Q: The target is Telomeric repeat-binding factor 2-interacting protein 1 from Anoplura, possibly a single domain of it.

Target sequence: MNSNQNIKSKREEEKEISKGYTLEEDVAIVNYITDKKRYLHASGIQVWKNAEKIKICPGRSYLSMKERYRKTILKNIKSYKIDKNLICKILEFQRATQAGKRIIRLKELQS

Starting nanobody, numbered sequentially: DVQLQASGGGSVQAGGSLRLSCVASQNIVSNYVMGWYRQVPGSQRERVALILNGVINYAGSVEGRFTISRDNAKNSIYLQMNNLKPEDSAVYYCRAVRGRVYWGQGTQVTVSS

Co-folded model of the target and the binder:
């Protein structure tokens, strides 16, 4: 490993820490949420506490990852090359959650 | 401690195809965000494609022409590059990320018009 590669790697890590989520971190969140149908539980906190515990994005808190998913990843979910049926299910769940928030109890979604 | 070995570069005429391979020294392909980056002399490395399991992302300039894939049993990822253009000429690097970043050595791709 020469010094130029070490300098570049350090700058990339610093940008990840000092600015915001990287695309790699977003990919890790998408992978986590699509695995085991975790998107069905993404409005709660326990699925994100597990994401933090297993360090899908080392250094990120569970609340930070939940907000990144809600505010950014969901809005851009179609830009990822994942199974189109899975995209449809994620978006259908998102719409159902918005349309019936008070009627759909979190206990029923968490079971 | 993670070592990445990239191969498959070479020279090809525009419109041609090449397939890059990257082998990891440890079984990390299912848990790390793997990817391909490329660099033209005098420029910063740029993302080409990322993969983690069934989640893939491409740079817009290569979408539809390049395909990233993985083989977990061989601890490997691949980049199938079709309809190559002179603008694709670069040194291509394999990268693995899970908090820490690991780079492979580059493999040269040269596309002549």
């Amino acid at each position: 490993m020469n010094s130029n590669q070490n300098i570049k790697s350090k700058r990339e890590e610093e940008k990840e820490i000092s600015k915001g989520y990287t695309l790699e971190e977003d990919v890790a969140i998408v992978n986590y949420i699509t695995d085991k149908k975790r998107y069905l539980h993404a409005s709660g906190i326990q699925v994100w506490k597990n994401a933090e515990k297993i360090k899908i994005c080392p250094g990120r808190s569970y609340l930070s990852m939940k907000e990144r998913y809600r505010k950014t990843i969901l809005k851009n979910i179609k830009s990822y090359k994942i199974d189109k049926n899975l995209i449809c299910k994620i978006l259908e769940f998102q719409r159902a959650t918005q349309a019936g928030k008070r009627i759909i109890r979190l206990k029923e979604l968490q079971s | 401690d993670v070592q990445l070995q990239a191969s498959g570069g070479g020279s090809v005429q525009a419109g041609g195809s090449l397939r890059l391979s990257c082998v990891a020294s440890q079984n990390i392909v299912s848990n790390y965000v793997m990817g391909w980056y490329r660099q033209v002399p005098g420029s910063q490395r740029e993302r080409v494609a990322l993969i983690l399991n069934g989640v893939i992302n491409y740079a817009g300039s290569v979408e539809g022409r390049f395909t990233i894939s993985r083989d977990n049993a061989k601890n490997s990822i691949y980049l199938q590059m079709n309809n190559l253009k002179p603008e694709d000429s670069a040194v291509y690097y394999c990268r693995a990320v899970r908090g820490r970043v690991y780079w492979g050595q580059g493999t040269q791709v040269t596309v002549s018009s």

A: All structures and binding effects here are model predictions, so experiments might show something different.

Q: Does R100S, in the binder's CDR3, weaken or strengthen the association?

A: It is predicted to do neither, so the starting design remains the template. Arginine only grazes target E13 and serine makes no lasting contact, so little seems to be at stake.

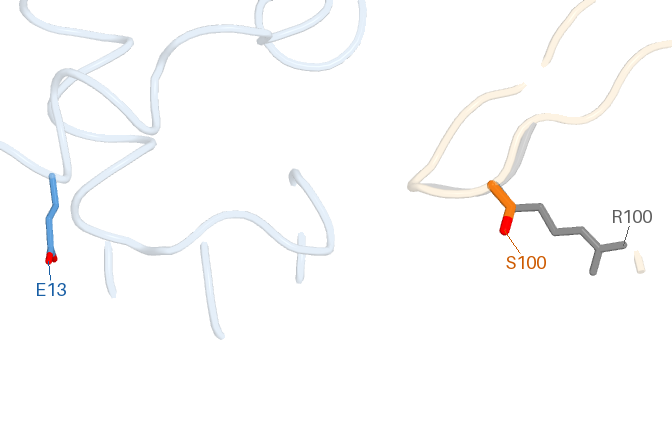
R100S near target E13, with the old side chain in gray, the new one in orange and target residues in blue. Dashes in these pictures mark polar contacts in a single prediction; the text counts only contacts that most of the models share.

Q: How would affinity compare with R98L, also in CDR3?

A: Predicted affinity is lower, so the edit is dropped. Arginine hydrogen-bonds to the backbone of target I54 and K55, whereas leucine merely brushes K55. New contacts elsewhere, with target V27 and Y80, apparently cannot make up for those bonds.

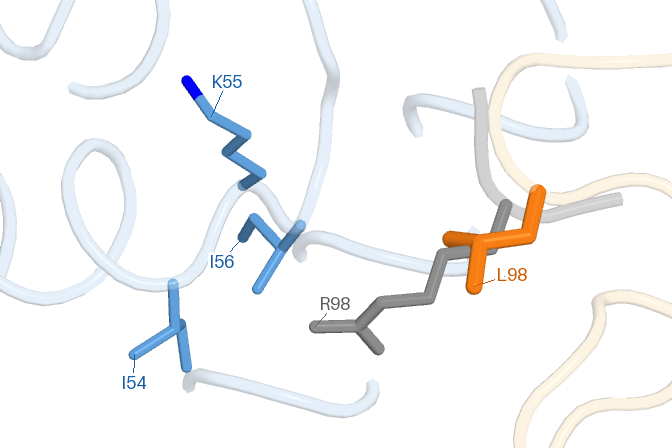
R98L beside target I54, K55 and I56.

Q: Is G54S, in CDR2, an upgrade or a downgrade?

A: A predicted upgrade, and it becomes the template. Both residues hardly reach target K81 and I82, but binder N57 gains a hydrogen bond to the backbone of target S79. The benefit may be indirect, through the loop's shape.

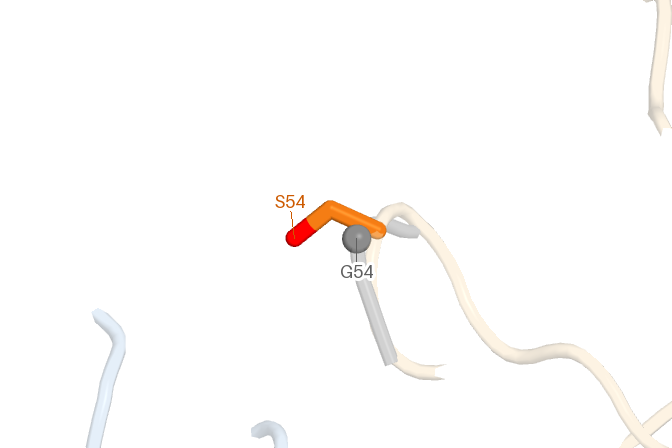
G54S, with no target residue close enough to be drawn.

Q: Are L52V and S54V together harmful or helpful to the complex?

A: Very harmful in the model, so the template stays. CDR2 position 52 trades target A28 for V27 while keeping N31, position 54 stays peripheral, and the bond from binder N57 to target S79 disappears. Two beta-branched residues may strain the loop, but their effects cannot be separated.

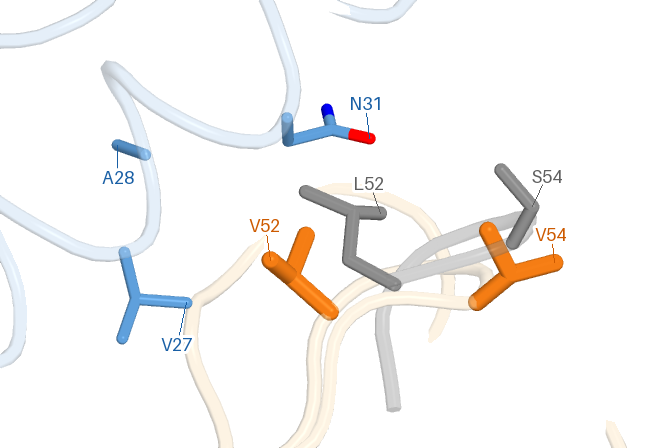
L52V and S54V with target V27, A28 and N31.

Q: Does pairing N53L with V55I in CDR2 weaken or strengthen binding?

A: It greatly weakens predicted binding and is discarded. In the template, N53 hydrogen-bonds to target N31, and V55 nestles among target V27, V30, N31, Y80 and I82. The variant has no reliable placement, so lost hydrogen bonding and crowding are only possible causes.

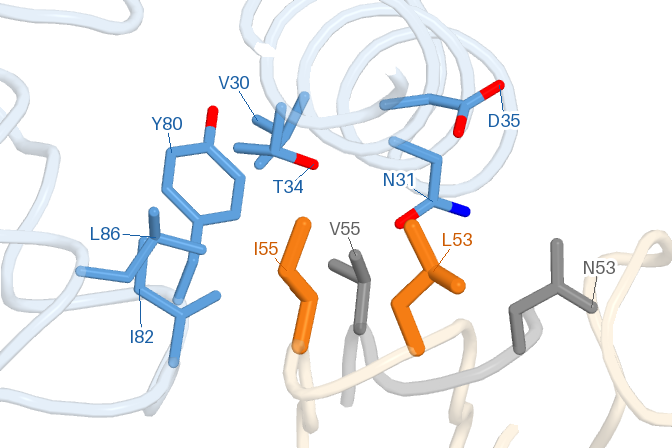
V55I and N53L with target V30, N31, T34, D35, Y80, I82 and L86.

Q: What happens to affinity with L52A alone?

A: It is expected to be far lower, so leucine stays. Alanine still meets target N31 but no longer A28. Binder V55 loses N31 too, and N53 now bonds to it through backbone. Leucine's bulk probably holds this part of CDR2 in position against the target helix.

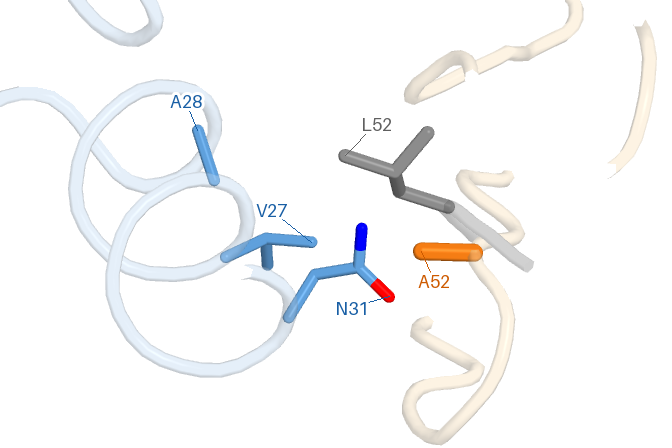
L52A facing target V27, A28 and N31.

Q: Is N57L, in CDR2, a step up or down?

A: A step up in the predictions, giving a new template. Asparagine's hydrogen bond to target S79 gives way to leucine lying against L23, V27, S79 and Y80. Binder L50 also gains target V27, though V55 loses Y80. This largely greasy patch seems to reward nonpolar coverage more than the hydrogen bond.

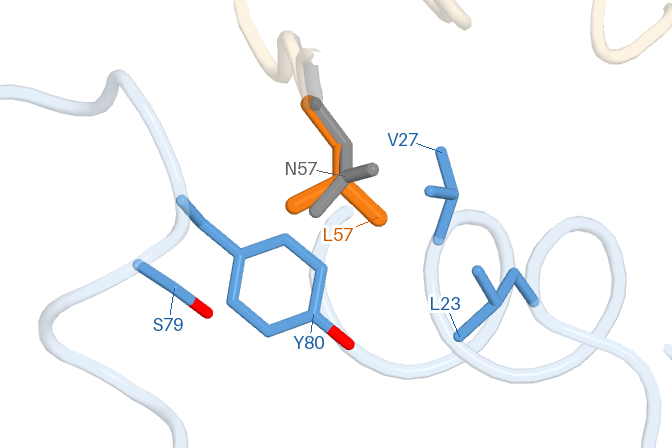
N57L with target L23, V27, S79 and Y80, the old binder laid onto the new pose.

Q: Does L50P, at the start of CDR2, harm or help?

A: The model finds it very harmful, and it is left behind. Leucine covers target L23, E24 and V27, while the proline variant cannot be placed with confidence. Proline lacks both leucine's reach and a backbone NH, so it may disturb the binder's strand as well.

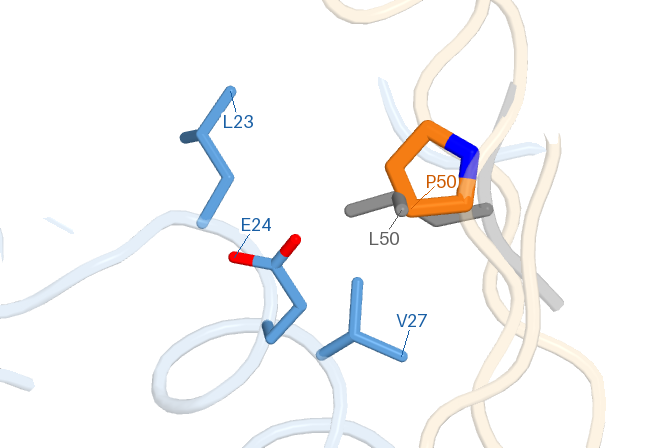
L50P with target L23, E24 and V27, the variant laid onto the earlier design's pose.

Q: Does L52F weaken or strengthen the association?

A: It weakens it in the prediction, so the template stands. Phenylalanine touches target A28 and N31, where this template's leucine touches only N31, so the contacts don't explain the loss. With alanine also faring poorly, the site may need leucine's particular size and shape.

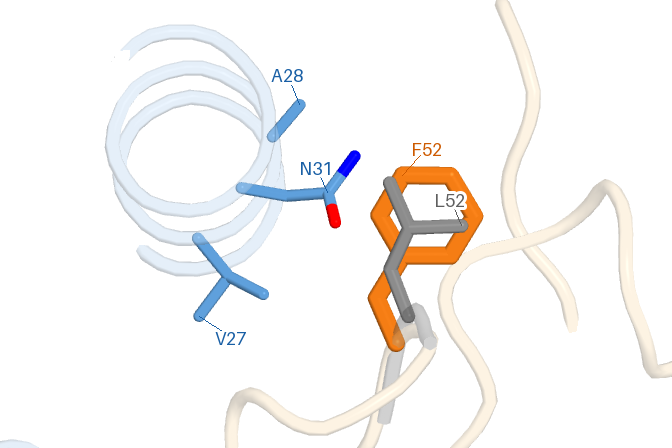
L52F against target V27, A28 and N31.

Q: Imagine the template with L50M and, in CDR3, G99N. How does affinity compare?

A: Computed affinity is lower, and neither is kept. Methionine retains target L23 and E24, but both it and binder L57 lose V27. Position 99 gives up a faint touch on target P58. Uncovering V27 is a plausible cause, though neither edit is tested alone.

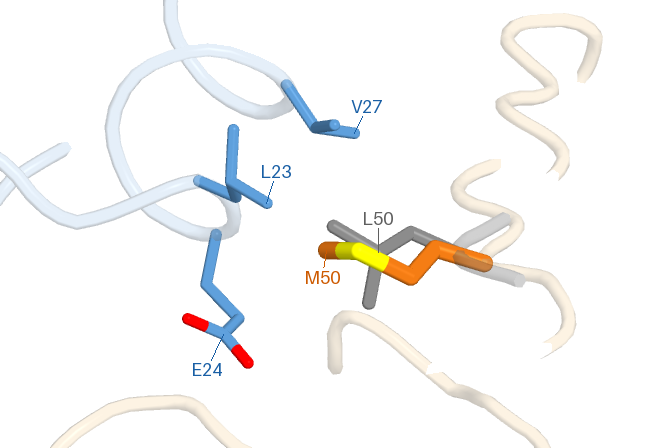
L50M with target L23, E24 and V27.

Q: Is Y58G, in CDR2, an upgrade or a downgrade?

A: A sideways move by prediction, leaving the template unchanged. Tyrosine's contact with target K81 goes, as does the salt bridge from binder framework E63 to that lysine. Both appear dispensable.

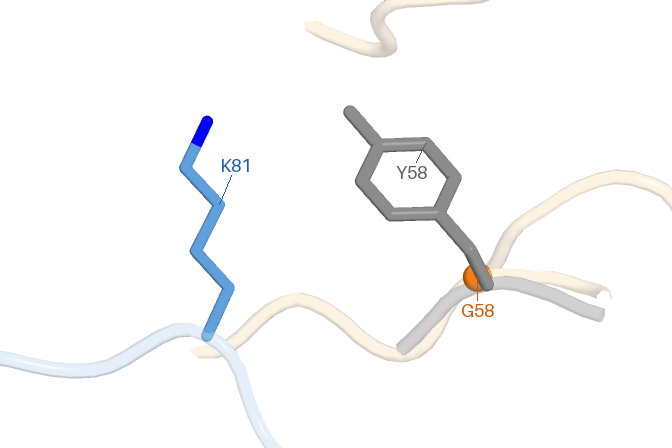
Y58G beside target K81.

Q: Are Y58F and R98K together harmful or helpful?

A: Roughly neutral in the model, and not adopted. Phenylalanine rests on target K81 as tyrosine does. Lysine gives up arginine's hydrogen bond to the backbone of target I54 and leans on P58. Given the leucine result, a long, positive side chain may be what matters at 98.

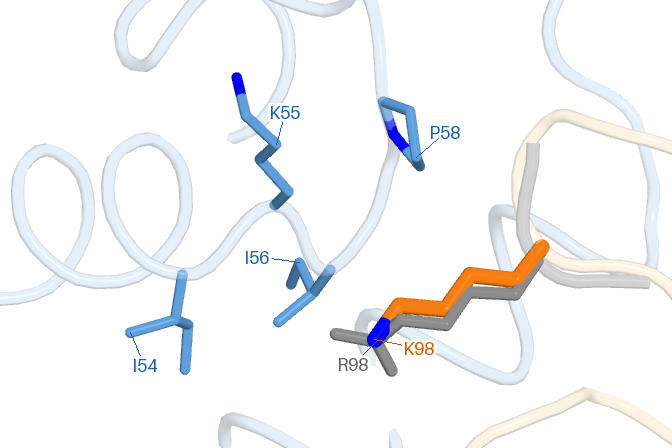
R98K with target I54, K55, I56 and P58.

Q: Does S54W with V97H, in CDR3, weaken or strengthen binding?

A: The pair strengthens predicted binding and becomes the template. Where serine skims target K81 and I82, tryptophan hydrogen-bonds to T34 and lies against D35. Histidine keeps valine's contact with target E24, and binder L52 regains A28. The large ring and its NH plausibly extend the interface, but neither edit can take the credit alone.

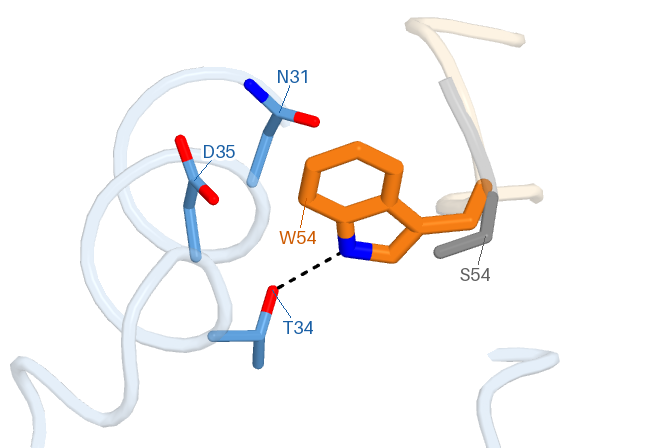
S54W with target N31, T34 and D35.

Q: Where would affinity stand with L50I and N53R?

A: Lower, the model predicts, so both are dropped. Isoleucine keeps leucine's partners, while arginine exchanges the hydrogen bond to target N31 for a salt bridge with D35. Meanwhile V33 in the binder's CDR1 loses target V27 and A28, and R98 loses its bond to target K55. The new charge pair apparently does not offset these losses.

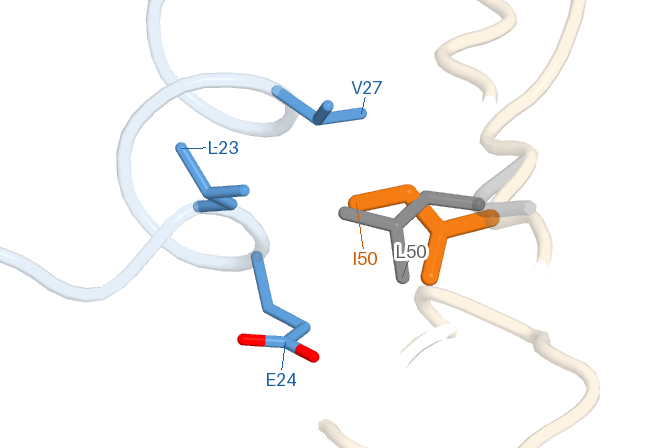
L50I with target L23, E24 and V27.

Q: Is V55L an upgrade or a downgrade?

A: A large predicted downgrade, so valine stays. Leucine meets the same target residues, V27, V30, N31 and I82, but the backbone hydrogen bond between binder I56 and target K81 breaks. Binder V33 and L50 also lose target A28 and V27, respectively. The bigger side chain probably props the surfaces apart.

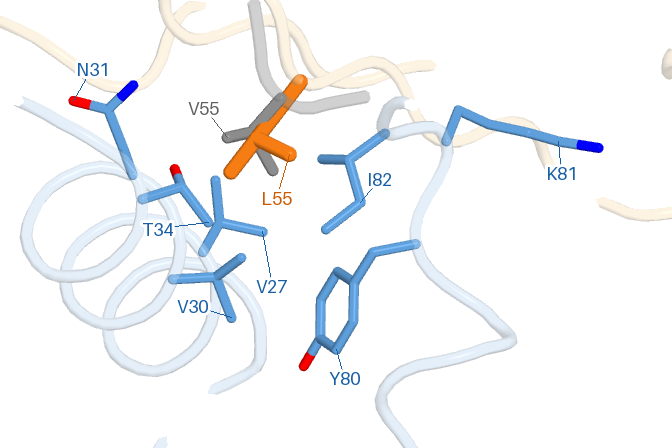
V55L among target V27, V30, N31, T34, Y80, K81 and I82.

Q: Is Y58S harmful or helpful?

A: Neither, as modelled, and the template is retained. Serine loses target K81, binder E63 no longer nestles against that lysine, and the pose shifts. As with glycine, the ring seems optional.

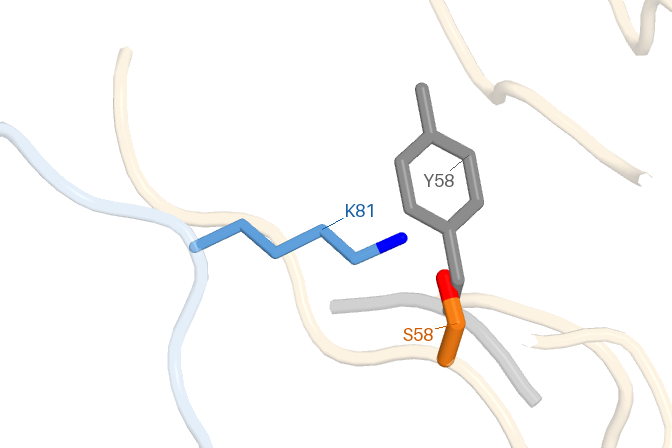
Y58S beside target K81.

Q: Do G99D and V101A, both in CDR3, weaken or strengthen the association?

A: They are expected to do neither and are not carried forward. Position 99 still just grazes target P58, and 101 loses a marginal touch on E14. Binder R47 gains contact with target E24, while V33, H97 and R98 lose ground elsewhere, with little net effect.

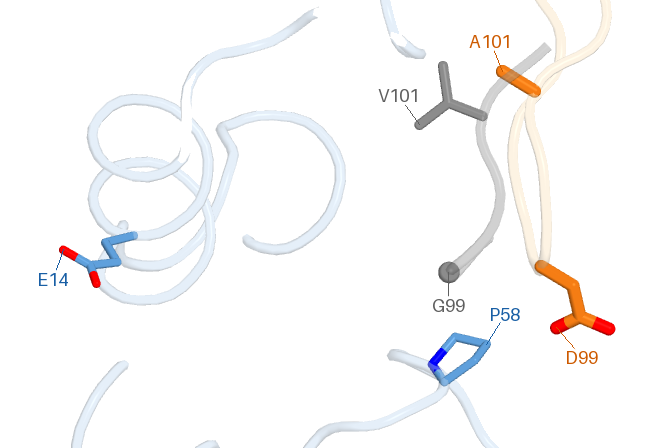
G99D and V101A with target E14 and P58.

Q: How would affinity compare with L52H and V55W?

A: Predicted affinity is far lower, and the template holds. No trustworthy pose emerges to replace L52's contacts with target A28 and N31 or V55's snug fit. Overfilling would agree with the other results at both positions, but either edit could be responsible.

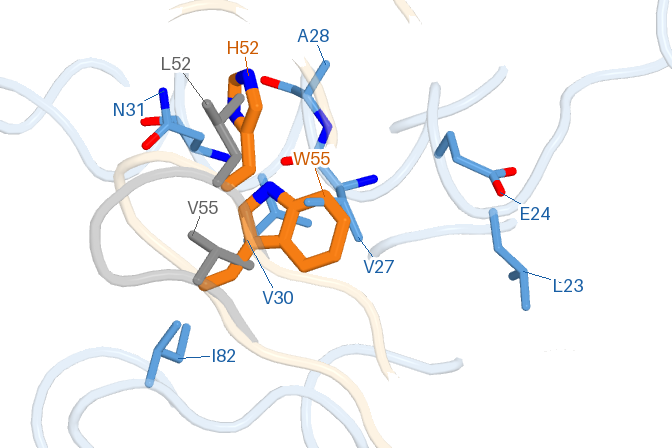
V55W and L52H with target L23, E24, V27, A28, V30, N31 and I82, the variant laid onto the earlier design's pose.

Q: Is G99D alone an upgrade or a downgrade?

A: Neither, in the prediction, so glycine stays. Aspartate settles more closely on target P58 as the pose shifts. Binder R47 gains target E24, but V33 loses A28 and R98 its bond to K55, which may cancel any benefit.

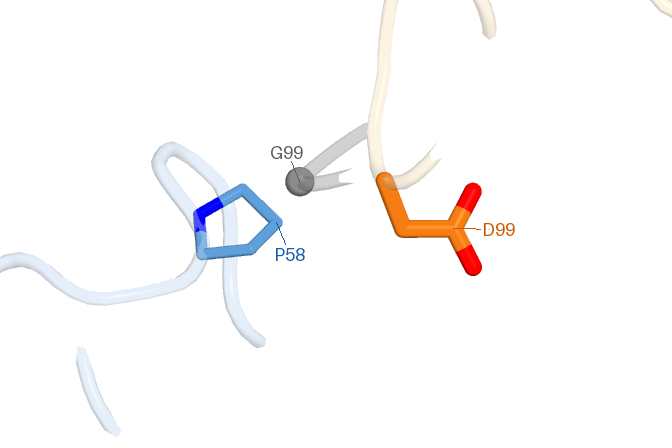
G99D beside target P58.

Q: Which design is best overall?

A: The template carrying G54W (by way of serine), N57L and V97H. It is predicted to bind far better than the start, with a confidently modelled interface.

Final sequence: DVQLQASGGGSVQAGGSLRLSCVASQNIVSNYVMGWYRQVPGSQRERVALILNWVILYAGSVEGRFTISRDNAKNSIYLQMNNLKPEDSAVYYCRAHRGRVYWGQGTQVTVSS

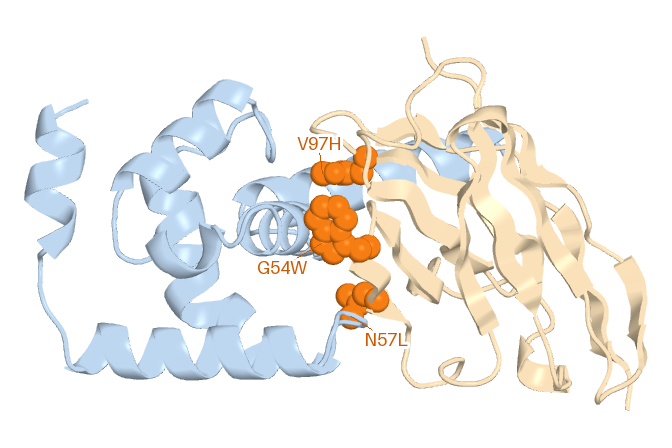
The whole final complex, with the target in pale blue, the binder in pale orange and side chains that differ from the start as orange spheres.

Q: What does this target want from a binder?

A: The predictions favor closely fitted nonpolar side chains from CDR2 along the target helix from L23 to N31 and the neighboring Y80 and I82: leucine at binder positions 50, 52 and 57, and compact valine at 55.

Around that core, they favor retaining hydrogen bonds from binder N53 to target N31 and from the I56 backbone to target K81, plus a long, positive residue at 98. Tryptophan at 54, reaching target T34 and D35, is favored together with histidine at 97. Binder Y37, R47 and R95 supply polar partners for target E24, though none is tested by an edit.

Binder positions 58 and 100 look tolerant, as do 99 for aspartate and, less certainly, 101. The predictions argue against proline at 50, shrinking or enlarging 52, extra bulk at 55 and leucine at 98.